Substitutions in a minibinder against a bacterial IS200-like transposase domain

The target was a bacterial transposase IS200-like domain-containing protein.

Target sequence: MSFHKLYYHFVWGTKNRARIILPEFEARLYAAIIAKVKDLEGYVHAVDGIDEHTHLAASVPPKVAVARFIGEVKGNSSHFVNFVIKPGFDFYWQEEYGVLSFGEKDLPAIVNYIHNQKKHHADGTYREIMERTSPEGASLE

Starting minibinder sequence: MVKVEFKDPAAEEAHKTFKEEELKGIKKNFKGSEKPDDAVYFSVGDKKYRLRLDGDKIVLEEIQ

This is the structural model for those sequences.
């Protein structure tokens, strides 16, 4: 296997920014995301968010196309909520996602940003580029 | 069966959030880790918790 250190920060929200990532299953949703990333031969460095969106810092092997990786993670996780959790409502992600690559030296800062999502959004310290899911600059807040 | 150590009574209650297969998935991720500080964070209500790997067991604890 060739040497690689490829780090990505993904961000994506629920359809119409519905506040449907509920505390009673949020941790199980993240566990499902971690498991799917491992099935795709990736590694989760951090996954967290608020009730309407999720951030993921992951290593993705170079043989896995980024769009396929996040598409499978999103698809598997929505299926998990709908058919394993069964929360009493339909759970949908938005179609879009944001992705930024970053260097290994930035990993501690990215992990810290992800694990403080609720604080960042409560006190306005979120970073717009880290919340962006479209080319027109629309951001998850 | 995944072994779990609880650092406090709140952590013991919070671990009921996960099914056994979910804990196995978390443990598998850590086995690929190059860093001893890797952890998974989650919330139950307004309390935050951390899972980390210590040897062959998951350690679960409440954090601020």
């Amino acid at each position: 296997m060739s040497f690689h250190k490829l780090y990505y920060h993904f961000v994506w929200g629920t359809k119409n920014r519905a506040r449907i990532i509920l505390p009673e299953f949020e941790a199980r949703l993240y566990a499902a995301i971690i498991a799917k990333v491992k099935d795709l031969e990736g590694y989760v460095h951090a996954v967290d968010g608020i009730d309407e969106h999720t951030h993921l810092a992951a290593s993705v092997p170079p043989k896995v196309a980024v769009a396929r990786f996040i598409g499978e993670v999103k698809g598997n996780s929505s299926h998990f909520v709908n058919f394993v959790i069964k929360p009493g409502f339909d759970f949908y992600w938005q179609e879009e996602y944001g992705v930024l690559s970053f260097g290994e030296k930035d990993l501690p800062a990215i992990v810290n940003y992800i694990h403080n999502q609720k604080k960042h959004h409560a006190d306005g310290t979120y970073r717009e580029i880290m919340e962006r899911t479209s080319p027109e600059g629309a951001s998850l807040e | 069966m995944v072994k779990v150590e609880f650092k406090d009574p709140a952590a013991e209650e919070a671990h009921k959030t996960f099914k056994e297969e979910e804990l196995k998935g978390i443990k598998k991720n850590f086995k690929g880790s190059e860093k001893p500080d890797d952890a998974v964070y989650f919330s139950v209500g307004d309390k935050k918790y951390r899972l980390r790997l210590d040897g062959d067991k998951i350690v679960l604890e409440e954090i601020q």

All structures and binding effects described here were computed, and only experiments could confirm them.

Round 1 introduced Gly45Glu into the starting design, the initial reference, at a loop glycine that grazed target Pro23. When assessed, the variant was predicted to perform like the reference and was not retained. The glutamate found no lasting partner on the target, which probably explained the lack of effect.

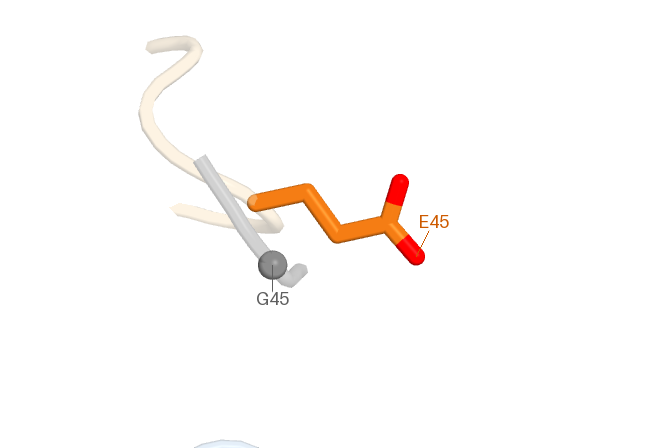
Gly45Glu, with the old residue in gray and the new in orange; target residues, blue when shown, are too distant to appear. Dashes in these pictures mark polar contacts in a single prediction; a bond that most other predictions lack is treated as absent in the text.

Round 2 tested Lys19Trp + Lys48Gln. Binder Lys19, in a loop, rested against target Arg28, while Lys48, in the third strand, hydrogen-bonded to the backbone of target His115. By the model's reckoning, the variant was a weaker binder than the reference. It could not be placed reliably on the target, and either substitution may have been responsible.

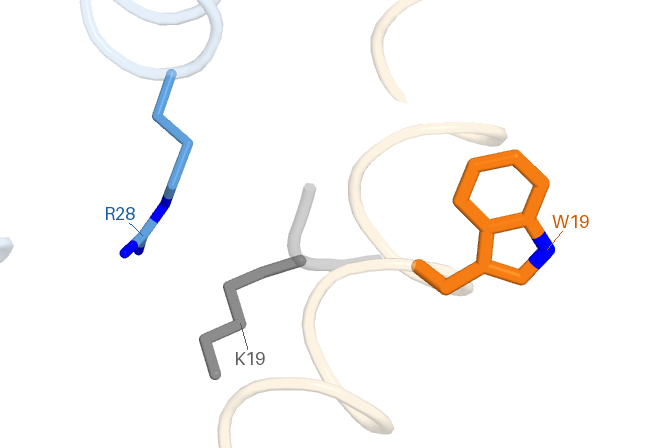
Lys19Trp beside target Arg28, with the variant overlaid on the reference pose.

Round 3 made Ser33Ala at a loop serine that lay against target Tyr43 and hydrogen-bonded to it. Predicted recognition of the target was intact, and the reference stayed the same. Alanine kept the packing despite having no hydroxyl, suggesting that the hydrogen bond contributed little.

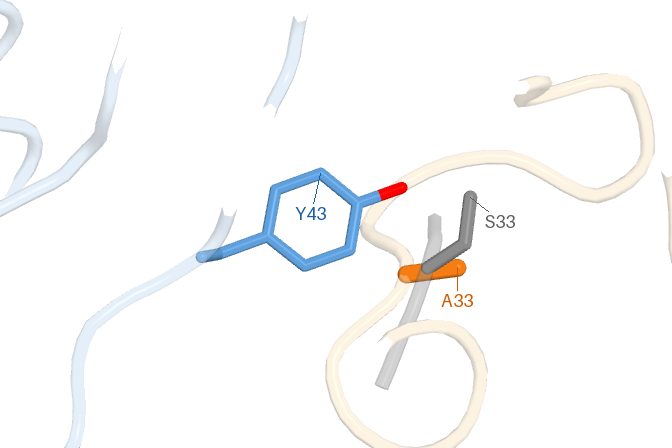
Ser33Ala beside target Tyr43.

Round 4 combined Asp38Leu + Val40Trp. Binder Asp38, in a loop, touched and hydrogen-bonded to target Tyr43, and Val40, in the second strand, met target Ile34. With this pair, predicted binding went down. No dependable pose emerged; the missing hydrogen-bond acceptor and the bulk of tryptophan were both plausible causes.

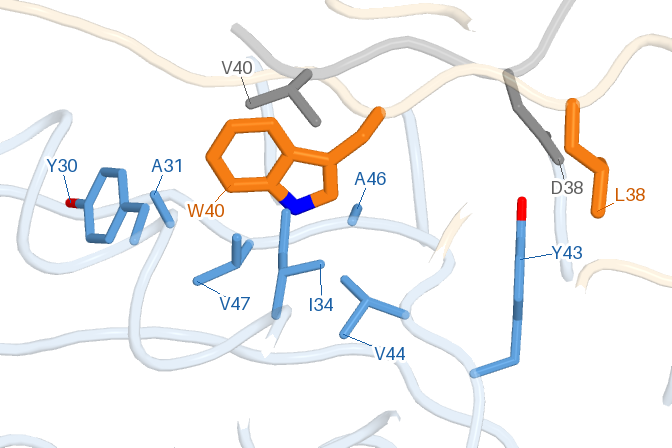
Asp38Leu + Val40Trp among target residues including Tyr30, Ile34, Tyr43 and Val44.

Round 5 applied Ser33Asn to the serine that bonded to target Tyr43. Computed affinity was neither gained nor lost as a result, and the substitution was left behind. Asparagine made no persistent target contact, again implying that the interface depended little on this side chain.

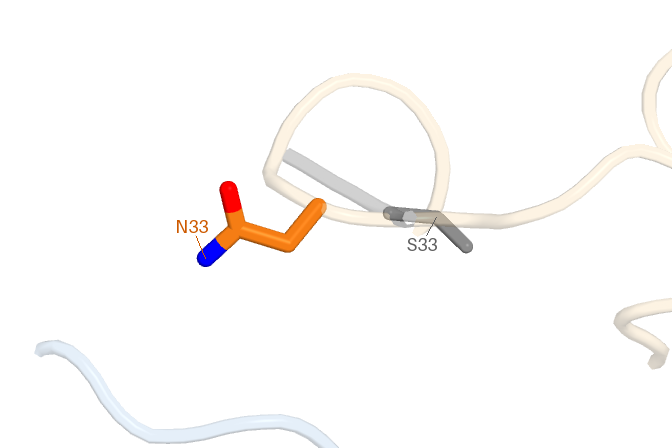
Ser33Asn, with the reference binder overlaid on the variant's pose and no target residue near enough to show.

Round 6 examined Tyr41Asn in the binder's second strand, where the tyrosine leaned on target His115. The variant underperformed the reference in the prediction. Its placement was uncertain, but a short polar amide would probably cover the histidine less well than a broad aromatic ring.

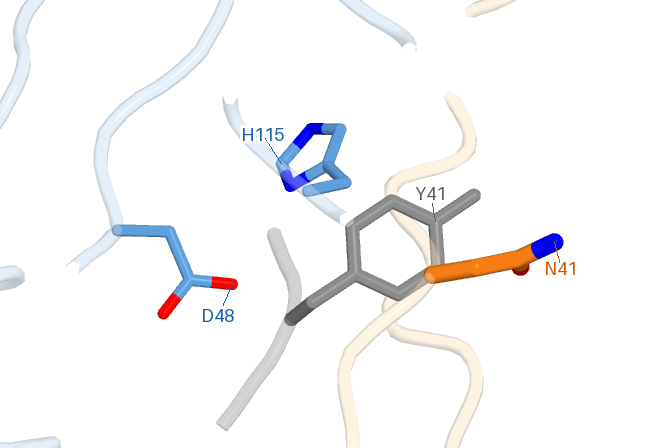
Tyr41Asn near target Asp48 and His115, with the variant overlaid on the reference pose.

Round 7 paired Glu22Leu + Asp38Thr. Glu22, in the binder's second helix, lay against target Arg28 and Ala31 and formed a salt bridge with the arginine; binder Asp38 hydrogen-bonded to target Tyr43. The model rated the variant a weaker binder than the reference and gave no trustworthy pose. Two carboxylates with polar partners had been removed together, so their contributions could not be separated.

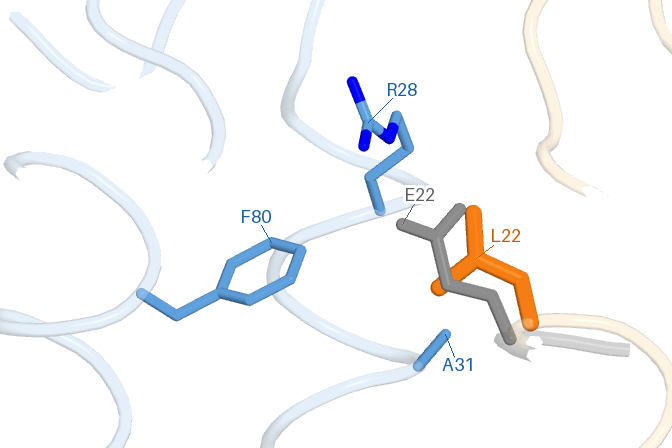
Glu22Leu near target Arg28, Ala31 and Phe80, superimposed on the reference pose.

Round 8 changed only that salt-bridging glutamate, through Glu22Ser. Modelled recognition of the target was poorer, and the new contacts could not be established. Neither serine nor the earlier leucine could offer target Arg28 a negative charge, so both results were consistent with a useful salt bridge.

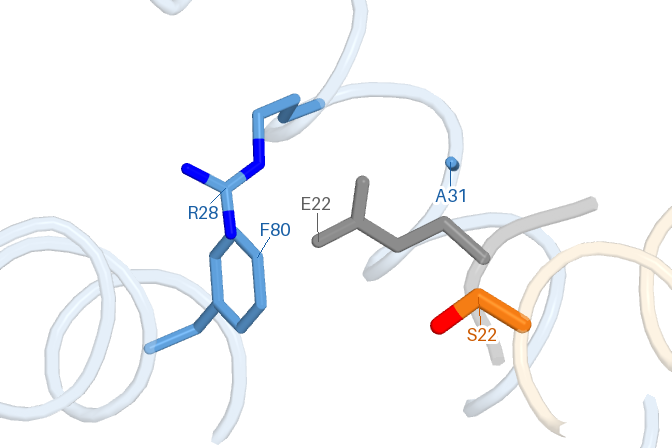
Glu22Ser near target Arg28, Ala31 and Phe80, superimposed on the reference pose.

Round 9 placed Lys28His + Asn29Trp in the second helix. Binder Lys28 brushed target Lys38, while Asn29 sat against target Ile34 and Tyr43 and hydrogen-bonded to the backbone of target Val44. Expected binding fell, and the complex was poorly defined. Tryptophan may have been unable to reproduce the compact amide's backbone bond, although the histidine could also have contributed.

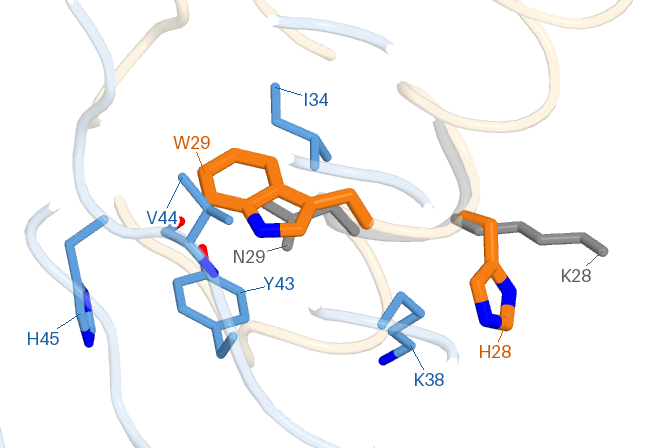
Lys28His + Asn29Trp overlaid on the reference pose, near target Ile34, Lys38, Tyr43, Val44 and His45.

Round 10 tested Lys28Tyr alone, at the lysine that lightly touched target Lys38. Predicted affinity was lost as a result. Without a reliable pose, that slight original contact explained little, though the loss of positive charge may have mattered.

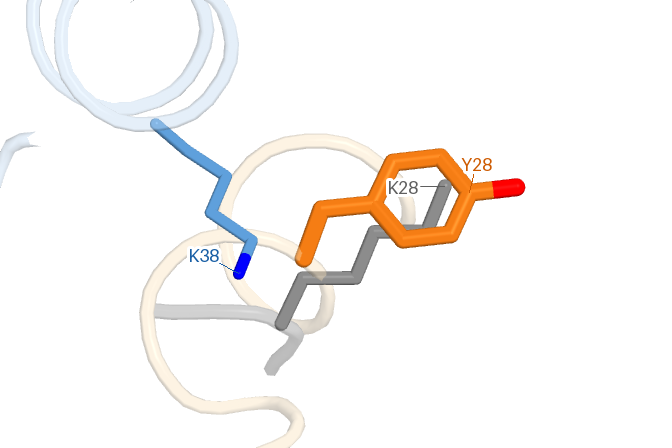
Lys28Tyr beside target Lys38.

Round 11 joined two loop substitutions, Gly45Glu + Ile63Val. Binder Gly45 skimmed target Pro23, and Ile63 had no stable contact with the target. On assessment, the variant was predicted to outperform the reference, and it became the new reference. Neither new residue engaged the target steadily. Because Gly45Glu alone had been neutral, the gain presumably came from Ile63Val or from the combination, for reasons the contacts did not reveal.

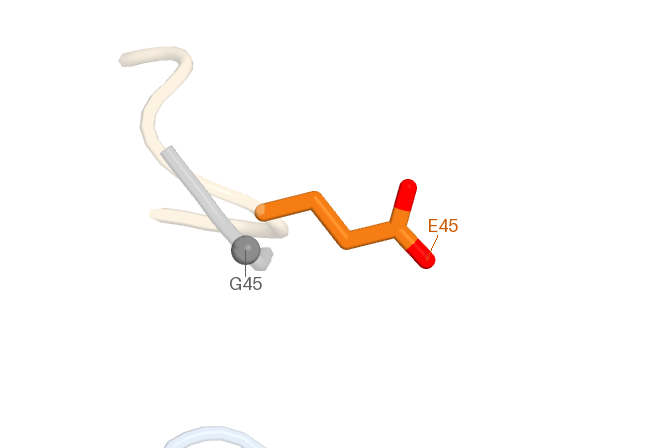
Gly45Glu, with no target residue within drawing distance.

Round 12 introduced Lys35Phe + Val40Trp. The binder's loop lysine made glancing contact with target Glu104 and Leu107, and the valine adjoined target Ile34. By the model's estimate, this was a far weaker binder than the reference, with no credible placement. Both variants containing Val40Trp had now fared poorly, which suggested crowding by the indole ring, but that substitution was never tested alone.

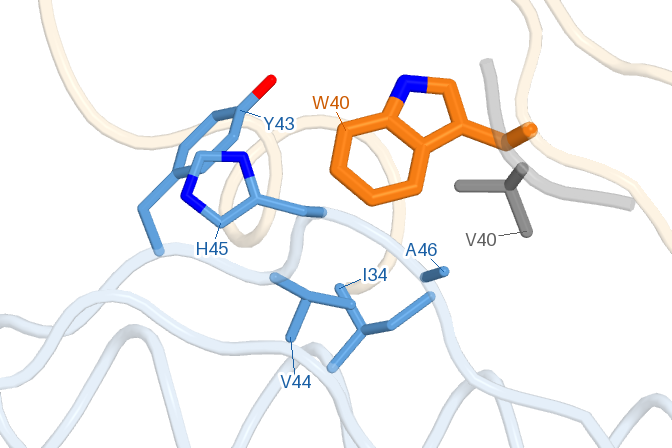
Val40Trp overlaid on the reference pose, among target Ile34, Tyr43, Val44, His45 and Ala46.

Round 13 made Phe30Leu in the second helix, where the phenylalanine only just reached target Tyr43. Predicted recognition of the target was far better, and the variant became the reference. Leucine itself had no sustained target contact, but neighboring binder Asn29 now pressed against target Lys38. The smaller hydrophobic side chain may have let the helix settle more favorably, an indirect effect that the contacts only hinted at.

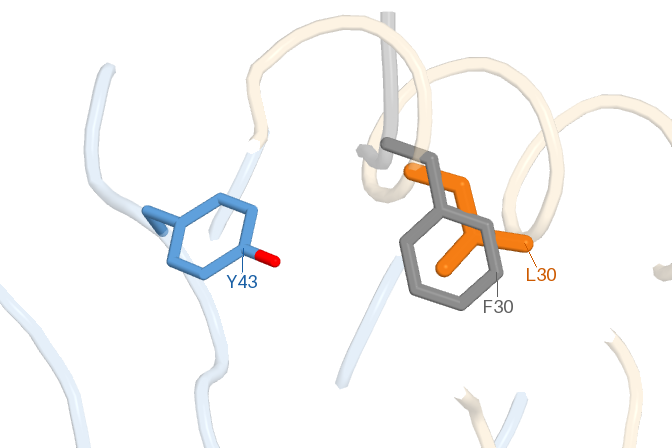
Phe30Leu near target Tyr43.

Round 14 tested Lys28Arg + Ser33Ala. Binder Lys28 by now rested against target Lys38, and Ser33 still touched and hydrogen-bonded to target Tyr43. Computed binding went up, and both substitutions were carried forward. Arginine kept the contact with target Lys38 and added a salt bridge to target Asp39, while alanine only grazed the tyrosine. Since Ser33Ala had been neutral in the starting design, the likelier source of the gain was arginine, whose long side chain and broad charged tip suit pairing with a carboxylate.

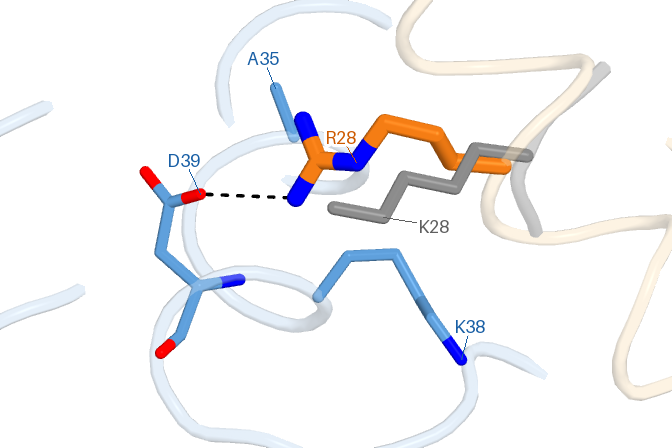
Lys28Arg with target Ala35, Lys38 and Asp39.

Round 15 applied Glu34Ile to a binder loop glutamate lying close to the similarly charged target Glu104. A large amount of predicted affinity was lost as a result. Both the new isoleucine and binder Ala33 settled against target Tyr43. Added packing and the removal of a repulsion would ordinarily help, so these contacts did not account for the outcome.

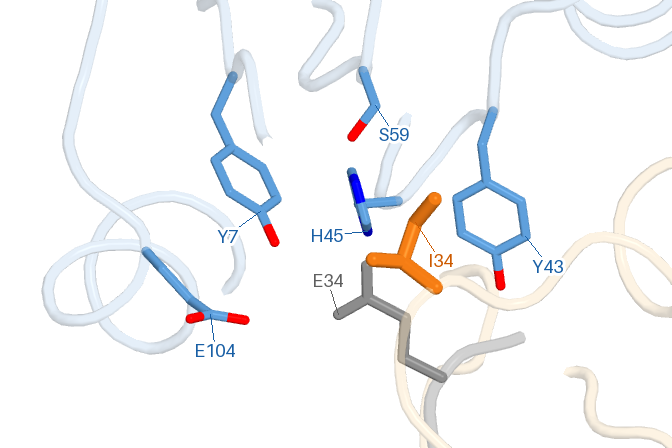
Glu34Ile among target Tyr7, Tyr43, His45, Ser59 and Glu104.

Round 16 examined Phe42Gln in the second strand, where the phenylalanine lay over target Ala27. The variant was predicted to underperform the reference by a wide margin, and its position on the target was unresolved. Polar glutamine was probably a poor replacement for a ring covering a nonpolar patch of the target helix.

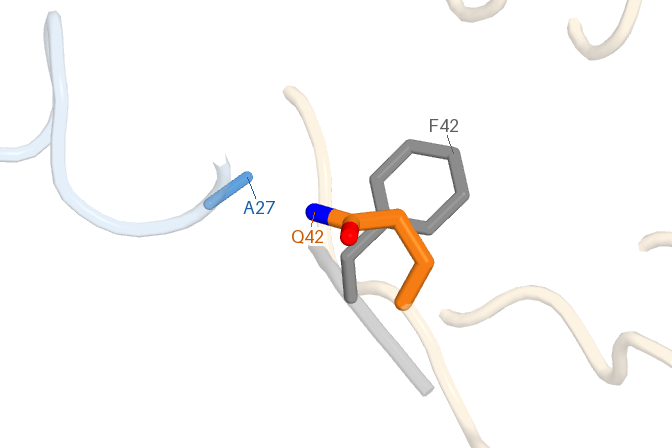
Phe42Gln beside target Ala27, with the variant overlaid on the reference pose.

Round 17 introduced Gly25Leu in the second helix, at a glycine in faint contact with target Ile34, Ala35 and Lys38. The model judged the variant a much weaker binder than the reference and could not place it with confidence. The absence of a side chain probably allowed the binder and target helices to approach closely, leaving no room for leucine.

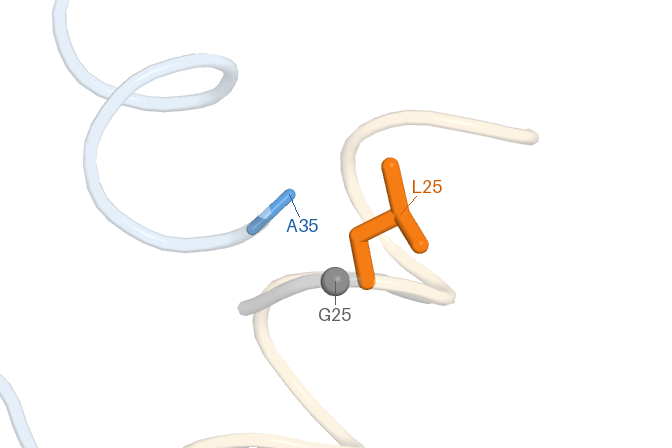
Gly25Leu beside target Ala35.

Round 18 reversed a charge with Arg28Glu, at the binder arginine that lay along target Lys38 and paired with target Asp39. Recognition of the target was predicted to be poorer. The salt bridge disappeared, glutamate scarcely reached target Lys38, and binder Asn29 lost its contact with that lysine. Together with the histidine and tyrosine variants, this suggested a preference for positive charge at binder position 28.

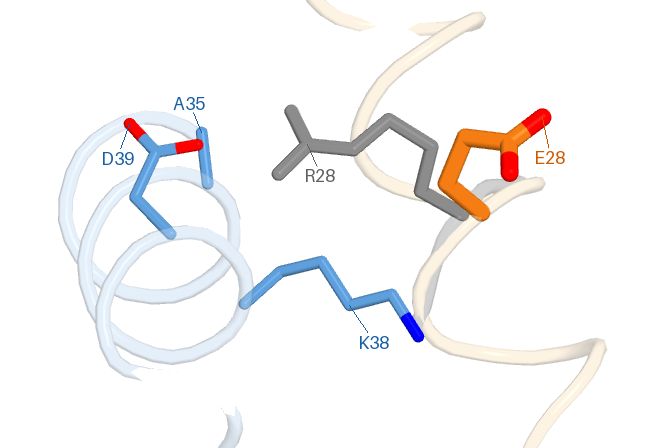
Binder Arg28Glu with target Ala35, Lys38 and Asp39.

Round 19 made Ala14Ile in the first helix, at an alanine with no regular target contact. Modelled binding rose, and the substitution was kept. Isoleucine lightly touched target Ala27. Elsewhere, binder Ala33 closed onto target Tyr43, binder Val40 shifted from target Ile34 to target Val44, and binder Tyr41 gained a backbone-to-backbone hydrogen bond with target His45. Binder Asn29 lost its contact with target Lys38, and binder Asp38 its hydrogen bond to target Tyr43. The larger side chain may have adjusted how the binder sat, favoring the pairing of its second strand with the target strand.

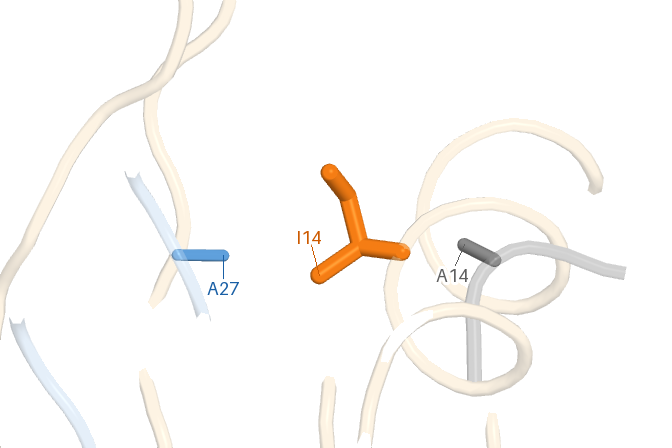
Ala14Ile near target Ala27.

The best design overall carried Ala14Ile + Lys28Arg + Phe30Leu + Ser33Ala + Gly45Glu + Ile63Val. It was predicted to bind far better than the starting design, and its interface was modelled with confidence.

Final sequence: MVKVEFKDPAAEEIHKTFKEEELKGIKRNLKGAEKPDDAVYFSVEDKKYRLRLDGDKIVLEEVQ

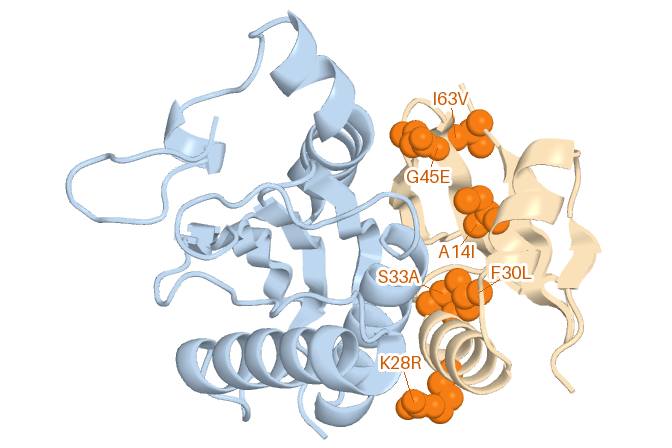
The final complex, with the target in pale blue, the binder in pale orange and side chains that differ from the start as orange spheres.

Taken together, the predictions favored a binder that laid a helix along the target's helical face and paired a strand with the target's strand. On the binder helix, they favored an acidic residue at position 22 for target Arg28 and a basic one at position 28, probably best arginine, for target Asp39. Between these, glycine at position 25 appeared to leave room for close approach. Binder Asn29 bonded to the backbone of target Val44, and binder Phe18 and Ile26 covered target Ala31, although none of these was varied alone.

On the binder strand, the predictions favored aromatic side chains at positions 41 and 42. In the final model, Tyr41 lay against target Val111 and His115 and formed backbone hydrogen bonds with target His45 and Val47, while Phe42 met target Tyr30. Binder Ser43, never varied, added hydrogen bonds to target Asp48 and Lys118. Away from the main contacts, the preferred binder residues were Ile14, Leu30 and, alongside Glu45, Val63. Glutamate, which hydrogen-bonded to target Tyr7 in the final model, was strongly preferred to isoleucine at position 34, whereas positions 33 and 45 tolerated the substitutions tried. The predictions disfavored removing the charge at position 22 or 28, replacing the strand aromatics with polar amides, and adding bulk at position 25 or, less certainly, at positions 29 and 40.